# A nanobody against a bacterial KilA-N domain-containing protein

How does a binder grip a surface where greasy side chains lie among charges of both signs? This largely helical site on a bacterial KilA-N domain-containing protein poses that problem. Covering its nonpolar groups displaces water favorably, but covering a charged group is costly unless the binder offers a polar partner.

Target sequence: MIRNWLRTRDTIEFLGLWESIHNSNFNPVEFDGFRKEAGANAFTLSPSQWINKTHAIGIVSKSGRYGGTFAHSDIALEFASWISAEFKLYLIQDYKRLKSDENSRLSLNWNLNREIAKIKGL

Starting nanobody: QVQLVESGGGLVQAGGSLRLSCAASGFTLPIYLMAWYRQAPGKEREWVAAIDPKYGIPKYADSVKGRFTISRDNAKNTVYLQMNSLKPEDTAVYYCYVSDYDSYWGQGTQVTVSA

The two are predicted to dock like this:
Amino acid sequence: MIRNWLRTRDTIEFLGLWESIHNSNFNPVEFDGFRKEAGANAFTLSPSQWINKTHAIGIVSKSGRYGGTFAHSDIALEFASWISAEFKLYLIQDYKRLKSDENSRLSLNWNLNREIAKIKGL
Amino acid sequence: QVQLVESGGGLVQAGGSLRLSCAASGFTLPIYLMAWYRQAPGKEREWVAAIDPKYGIPKYADSVKGRFTISRDNAKNTVYLQMNSLKPEDTAVYYCYVSDYDSYWGQGTQVTVSA
């Protein structure tokens, strides 16, 4: 499952963006190489290869009896959304509901929002 | 048609400074990396500095940290490399590199640092 996730270009692009923002030691050249190879039938990428080559910190691979792959929560949510379309839809809908609640409290500018919404055909 | 136009190379004494420029045009796809590479005679091309075109977050090779600064002007889609405290070991052809779904290289600009 993780191997299939890591071989996709969209995943590598997400991870690269996250590391670019949060990791001062990230190697963007190795990321670019992986991004260009991603999606090819022969391309594979393990968590260890990603971490060792790019100096990524958003995922951590530990060996041994209690080892495994661990991820920052942003990345774990992206992985869950990749696995499950139902979960992805839930996240999208829950975000929209939360923003609707926030906008209701800030309803002073309803007329302005109506003017912006007239931008159509986009 | 993607075009990369480099400038700013030249001859400078050790301890001196140069500023390289690379103007990028013709991109219609998202750009994922803008970078400078260099290649000294008889050596492989090596990465020097990179910048995220969207957030402007710079990254550097260890050999240039603290001496070189990469920056960009999003309005002009131009990337710069400010090179300070230059050493003879910095002598190389410097290449602008831009990556979208494909790789694009400039023609290179010679930087020569004399002792």

Numbering is sequential along each chain, not by an antibody scheme. All structures and outcomes here are computed predictions, and real binding may differ. Each step mutates the parent, the best design so far.

## The binding loops and the helical face

Problem: What does G56N do in the nanobody's CDR2 loop?

Solution: It ranks higher than the starting design and is carried forward. Neither glycine nor asparagine holds a steady contact with the target. Elsewhere, binder Y32 gains hydrogen bonds to target R9 and R35, while binder I57, Y97 and S99 each give up a contact. Replacing flexible glycine may alter the loop's shape, but the contacts do not clearly explain the gain.

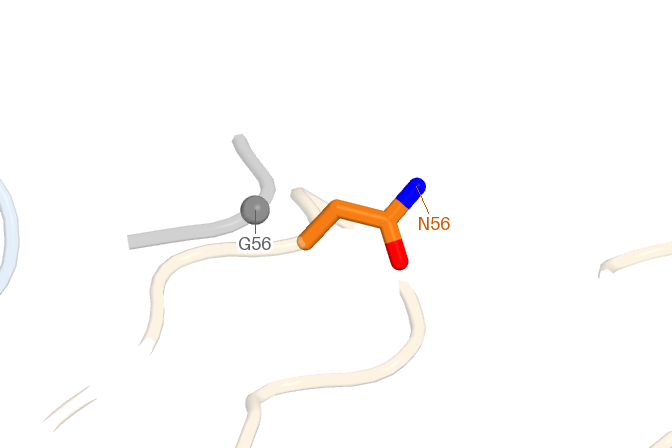
G56N, with the old side chain in gray and the new in orange; target residues, blue in these close-ups, are too distant to appear here. Here and below, any dashes link polar atoms that lie close in one sampled model; the text goes by what most predictions agree on, which may be fewer bonds.

Problem: How does Y101E, an acid in place of an aromatic ring, fare in CDR3?

Solution: It is expected to enhance affinity and joins the parent. The tyrosine rests against target R9, whereas the glutamate forms a salt bridge with it. The backbone of binder D102 also gains a hydrogen bond to target K36. An opposite charge probably suits the arginine better than a ring does.

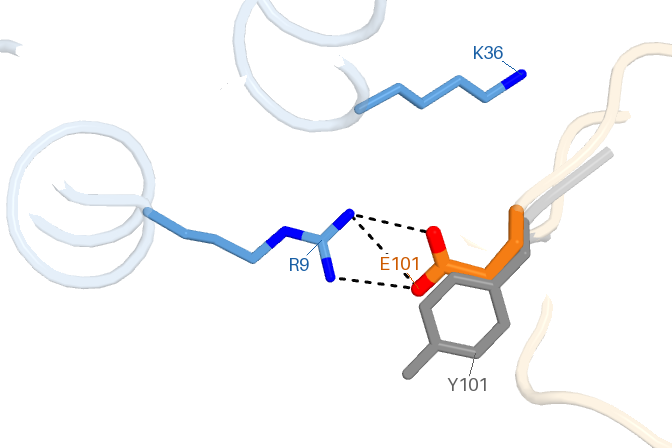
Y101E with target R9 and K36.

Problem: What happens when Y32N shrinks a CDR1 side chain?

Solution: The rank is essentially unchanged, so the parent stays. Asparagine lies against target R35 just as tyrosine does, suggesting that this contact does not require a large ring.

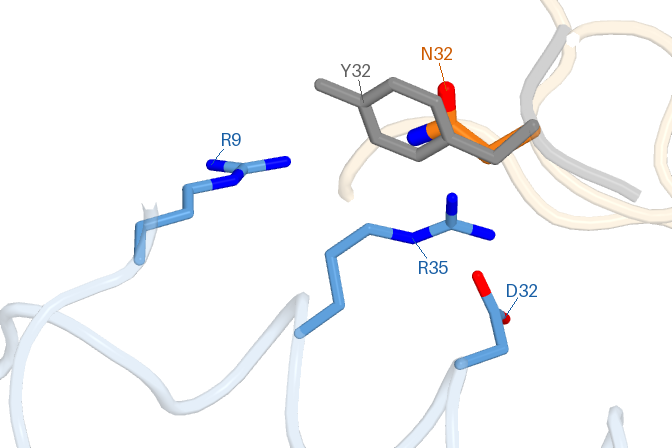
Y32N with target R9, D32 and R35.

Problem: What is the effect of Y55I in CDR2?

Solution: Predicted affinity holds about level, and the mutation is not kept. Both side chains meet target L17, a natural partner for either a ring or a branched hydrocarbon. Binder I57 shifts from target S20 to I21, and binder K65 loses its hydrogen bond to the backbone of target S24.

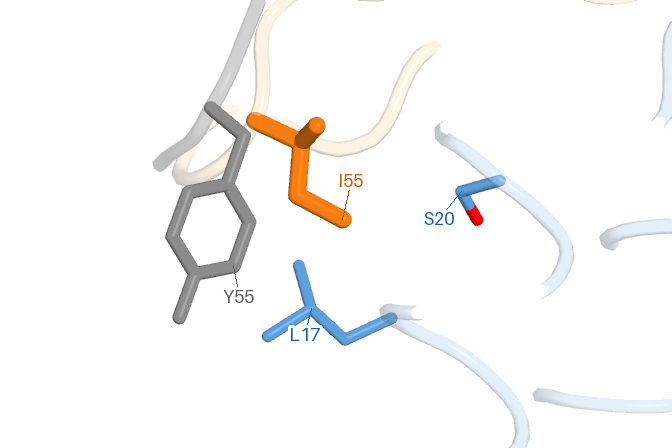
Y55I with target L17 and S20.

## Around target K36

Problem: How does the nanobody respond to I57L in CDR2 together with Y97R, S99R and S103G?

Solution: It ranks far lower, and the set is dropped. No reliable bound arrangement emerges. In the parent, I57 sits against target S20, Y97 and S99 hydrogen-bond to target D32 and K36, and S103 bonds to K36. Arginines near that lysine could be repelled, although the mutations cannot be judged separately here.

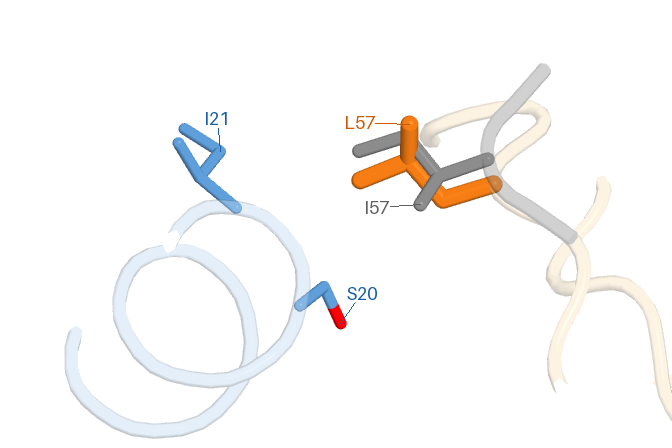
I57L with target S20 and I21.

Problem: What follows from S103F at the end of CDR3?

Solution: This mutation is predicted to destabilize the complex and is set aside. The serine hydroxyl hydrogen-bonds to target K36, but phenylalanine only grazes the lysine, and binder Y97 loses its own bond to it. The lysine's charged tip appears to prefer oxygen atoms to a nonpolar ring.

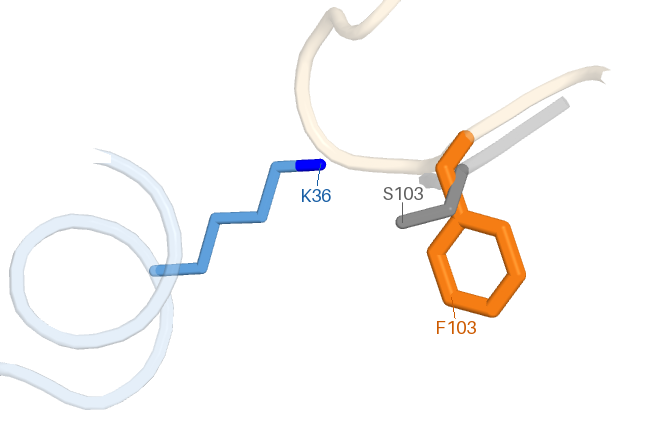
S103F with target K36.

Problem: What comes of combining Y32R, I57S, D100E and S103Y across the CDRs?

Solution: A large drop in affinity is expected, so the parent stands. The variant has no dependable placement on the target. Originally, binder Y32 lies on target R35, I57 lies on S20, D100 skims K36, and S103 hydrogen-bonds to K36. A positive charge beside R35, lost nonpolar bulk at 57 or crowding near K36 could each contribute.

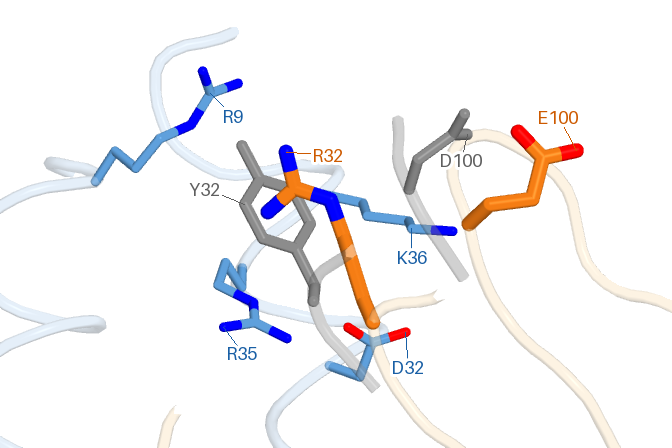
Y32R and D100E with target R9, D32, R35 and K36.

Problem: What does S99L do by itself in CDR3?

Solution: It ranks far below the parent and is discarded. Serine hydrogen-bonds to both target D32 and K36, and with leucine the binding geometry becomes uncertain. A small hydroxyl can donate to the acid and accept from the amine. Leucine can do neither, and its bulk probably crowds both charges.

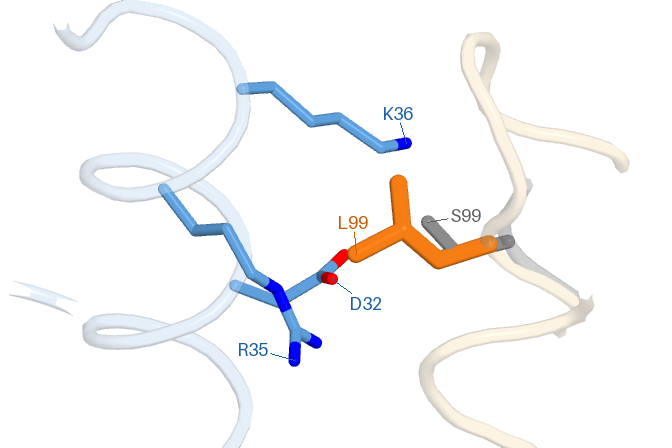
S99L, laid onto the parent's pose, with target D32, R35 and K36.

Problem: How does the negative charge of S103D compare with serine?

Solution: The two rank about equally, and serine stays. Aspartate turns the hydrogen bond to target K36 into a salt bridge, while the backbone of binder D102 loses its bond to that lysine. The changes may offset each other. Together with S103F, this suggests that a small polar group suits position 103, whether charged or not.

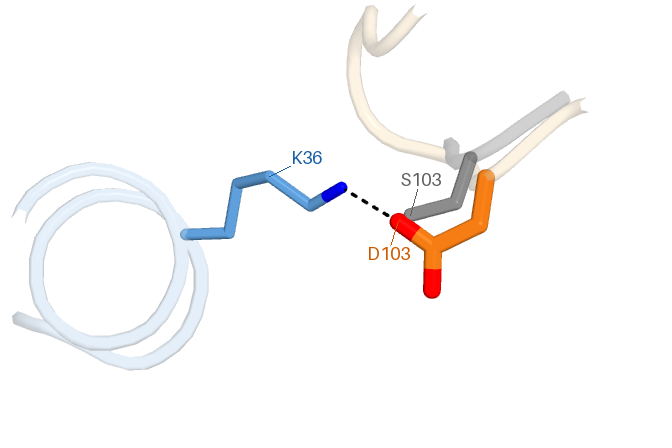
S103D with target K36.

Problem: Where do K59A, Y97L, D102R and S103G leave the design?

Solution: They are predicted to destabilize the complex severely and are not retained. Binder K59, in CDR2, normally hydrogen-bonds to the backbone of target S20 and N23 and leans on S20 and P28. Binder Y97, S103 and the D102 backbone all bond to target K36, and Y97 also to D32. The variant finds no trustworthy pose, plausibly because polar side chains vanish from both regions at once.

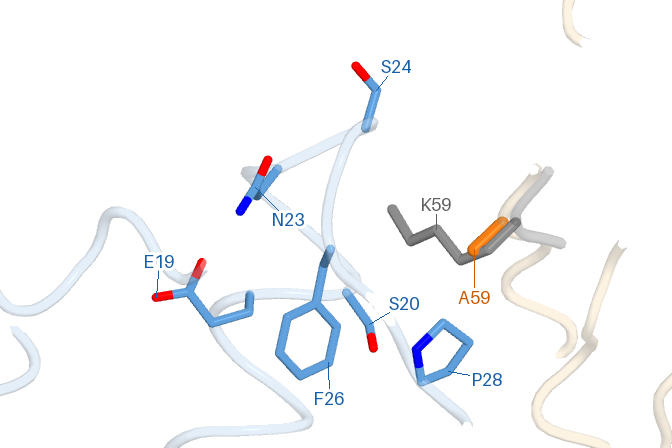
K59A with target E19, S20, N23, S24, F26 and P28.

Problem: What changes with D102Y in CDR3?

Solution: Expected affinity is much the same, leaving the parent in place. Both residues hydrogen-bond to target K36 through their backbone, which probably explains why such different side chains are interchangeable.

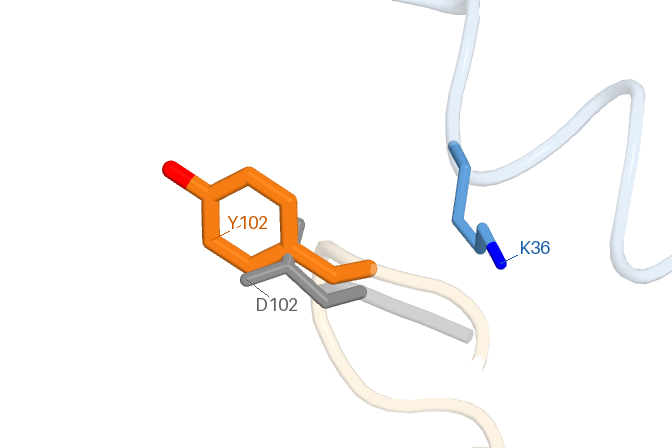
D102Y with target K36.

## From target L17 to R35

Problem: How do Y32F, L33F, I57L and D100N perform together?

Solution: The combination ranks lower and is passed over. Binder F32 stays on target R35 and adds a backbone hydrogen bond to it, while F33 reaches target P28 as well as V29 and D32. Binder L57 still meets target S20, and N100, like the aspartate, only brushes K36. Framework W47 loses touch with target N27. The added contacts bring no net benefit, and no single mutation can be blamed.

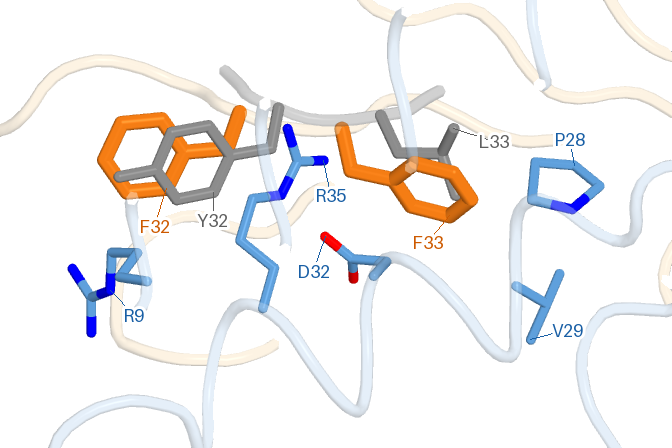
L33F and Y32F with target R9, P28, V29, D32 and R35.

Problem: What results when Y32N accompanies P53V, Y55I and N56D in CDR2?

Solution: The set is predicted to stabilize the complex and becomes the new parent. Binder I55 now covers target S20 and F31 as well as L17, and binder I57 adds target I21. N32 stays against target R35, positions 53 and 56 have no lasting target contact before or after, and binder D102 loses its backbone bond to target K36.

Y32N and Y55I are each neutral alone, so the gain seems to depend on the other mutations or on the combination. Replacing proline might let CDR2 settle onto the nonpolar patch, but that is not tested separately.

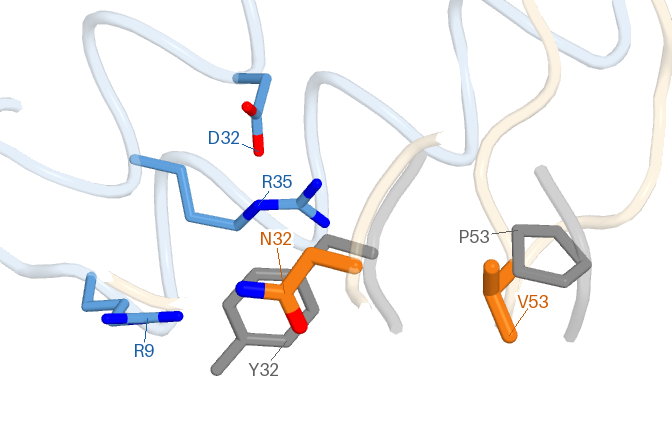
Y32N and P53V with target R9, D32 and R35.

Problem: What does the large ring of D52W do in CDR2?

Solution: It is expected to reduce affinity, so aspartate remains. A salt bridge with target R35 gives way to tryptophan contacts with target G16, L17 and F31. Binder E101 and the D100 backbone pick up R35, but binder A50, I55 and I57 lose contact with target P28, F31 and S20, respectively. The ring apparently displaces its neighbors while sacrificing a charge pair.

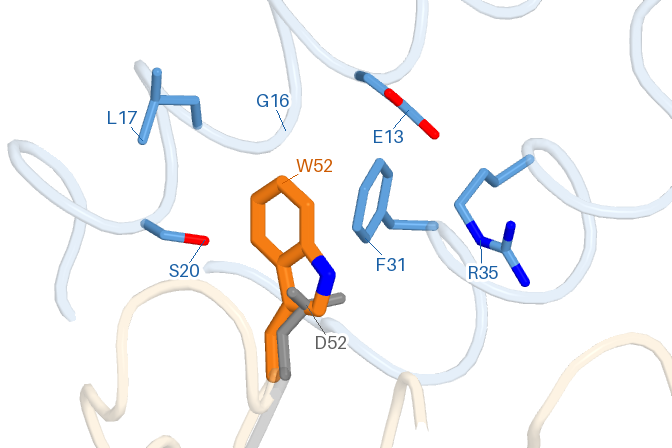
D52W with target E13, G16, L17, S20, F31 and R35.

Problem: How does the polar mutation I57Q fare in CDR2?

Solution: Its rank falls sharply, and it is not adopted. Isoleucine nestles against target S20 and I21, which glutamine hardly reaches. Farther away, binder S99 loses its hydrogen bond to target K36. A branched hydrocarbon probably fits this spot better than a flexible amide that favors water.

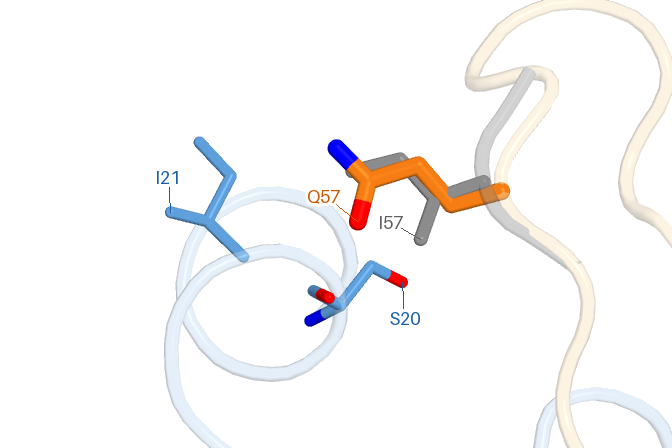
I57Q with target S20 and I21.

Problem: What difference does N32L make in CDR1?

Solution: Little change in affinity is predicted, and asparagine is retained. Leucine keeps the contact with target R35 and extends to K36, while binder D102 regains its backbone bond to that lysine. Position 32 appears to accept varied uncharged side chains.

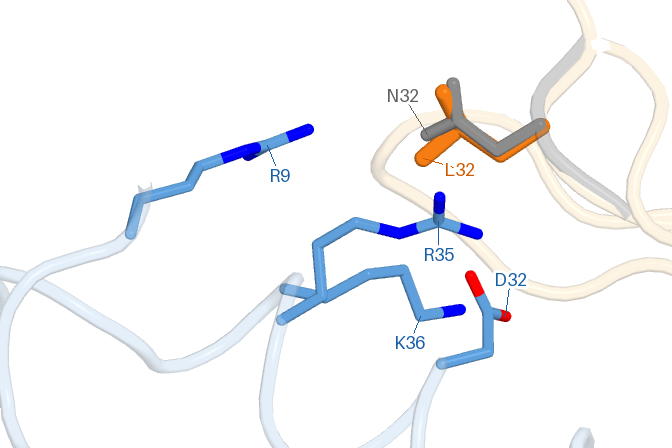
N32L with target R9, D32, R35 and K36.

Problem: What do K59I, Y97D, S99R and E101Y do jointly?

Solution: The variant ranks much lower, so the parent is unchanged. It cannot be placed on the target with confidence. The mutations replace the side chains that link binder K59 to the backbone of target S20 and N23, Y97 to K36, S99 to D32 and K36, and E101 to R9. Earlier steps make positions 99 and 101 plausible contributors, without settling their shares.

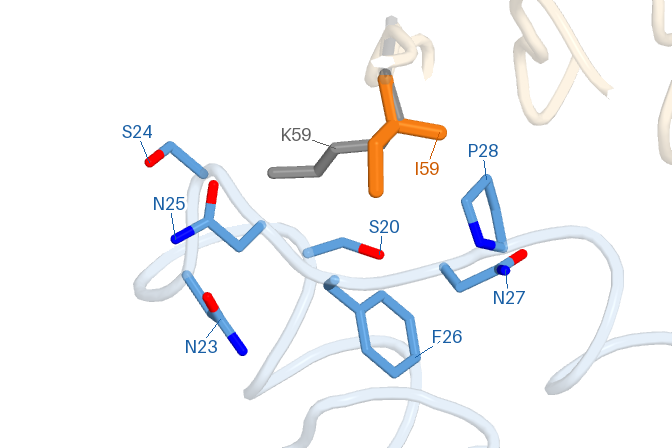
K59I, laid onto the parent's pose, with target S20, N23, S24, N25, F26, N27 and P28.

## The interface as a whole

The best design carries Y32N, P53V, Y55I, G56D and Y101E relative to the start. It ranks far higher than the starting nanobody, and its interface is predicted with confidence.

Final nanobody: QVQLVESGGGLVQAGGSLRLSCAASGFTLPINLMAWYRQAPGKEREWVAAIDVKIDIPKYADSVKGRFTISRDNAKNTVYLQMNSLKPEDTAVYYCYVSDEDSYWGQGTQVTVSA

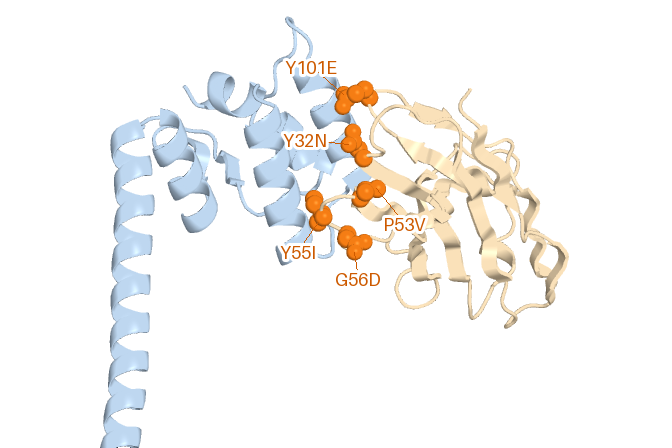
The final complex, with the target in pale blue, the binder in pale orange and side chains that differ from the start as orange spheres.

What does this target want? On its charged side, the predictions favor oxygen-bearing partners: glutamate at binder 101 for target R9, aspartate at 52 for R35, and serine at 99 for D32 and K36. Target K36 also takes hydrogen bonds from binder Y97 and from position 103, where serine or aspartate serves.

On the nonpolar side, they favor isoleucine at binder 57 against target S20 and I21, with I55 covering L17 and F31. Binder L33, Y37, W47 and A50 surround target P28 and V29, while K59 and K65 bond to the target backbone around S20 to S24. These contacts, like that of Y97, are not tested by single mutations. Binder positions 32 and 102 allow more freedom.

The predictions argue against bulky nonpolar groups at binder 52, 99 and 103, and against a polar side chain such as glutamine at 57. Every set that introduces arginine near the target's basic residues also fares badly, though always alongside other mutations.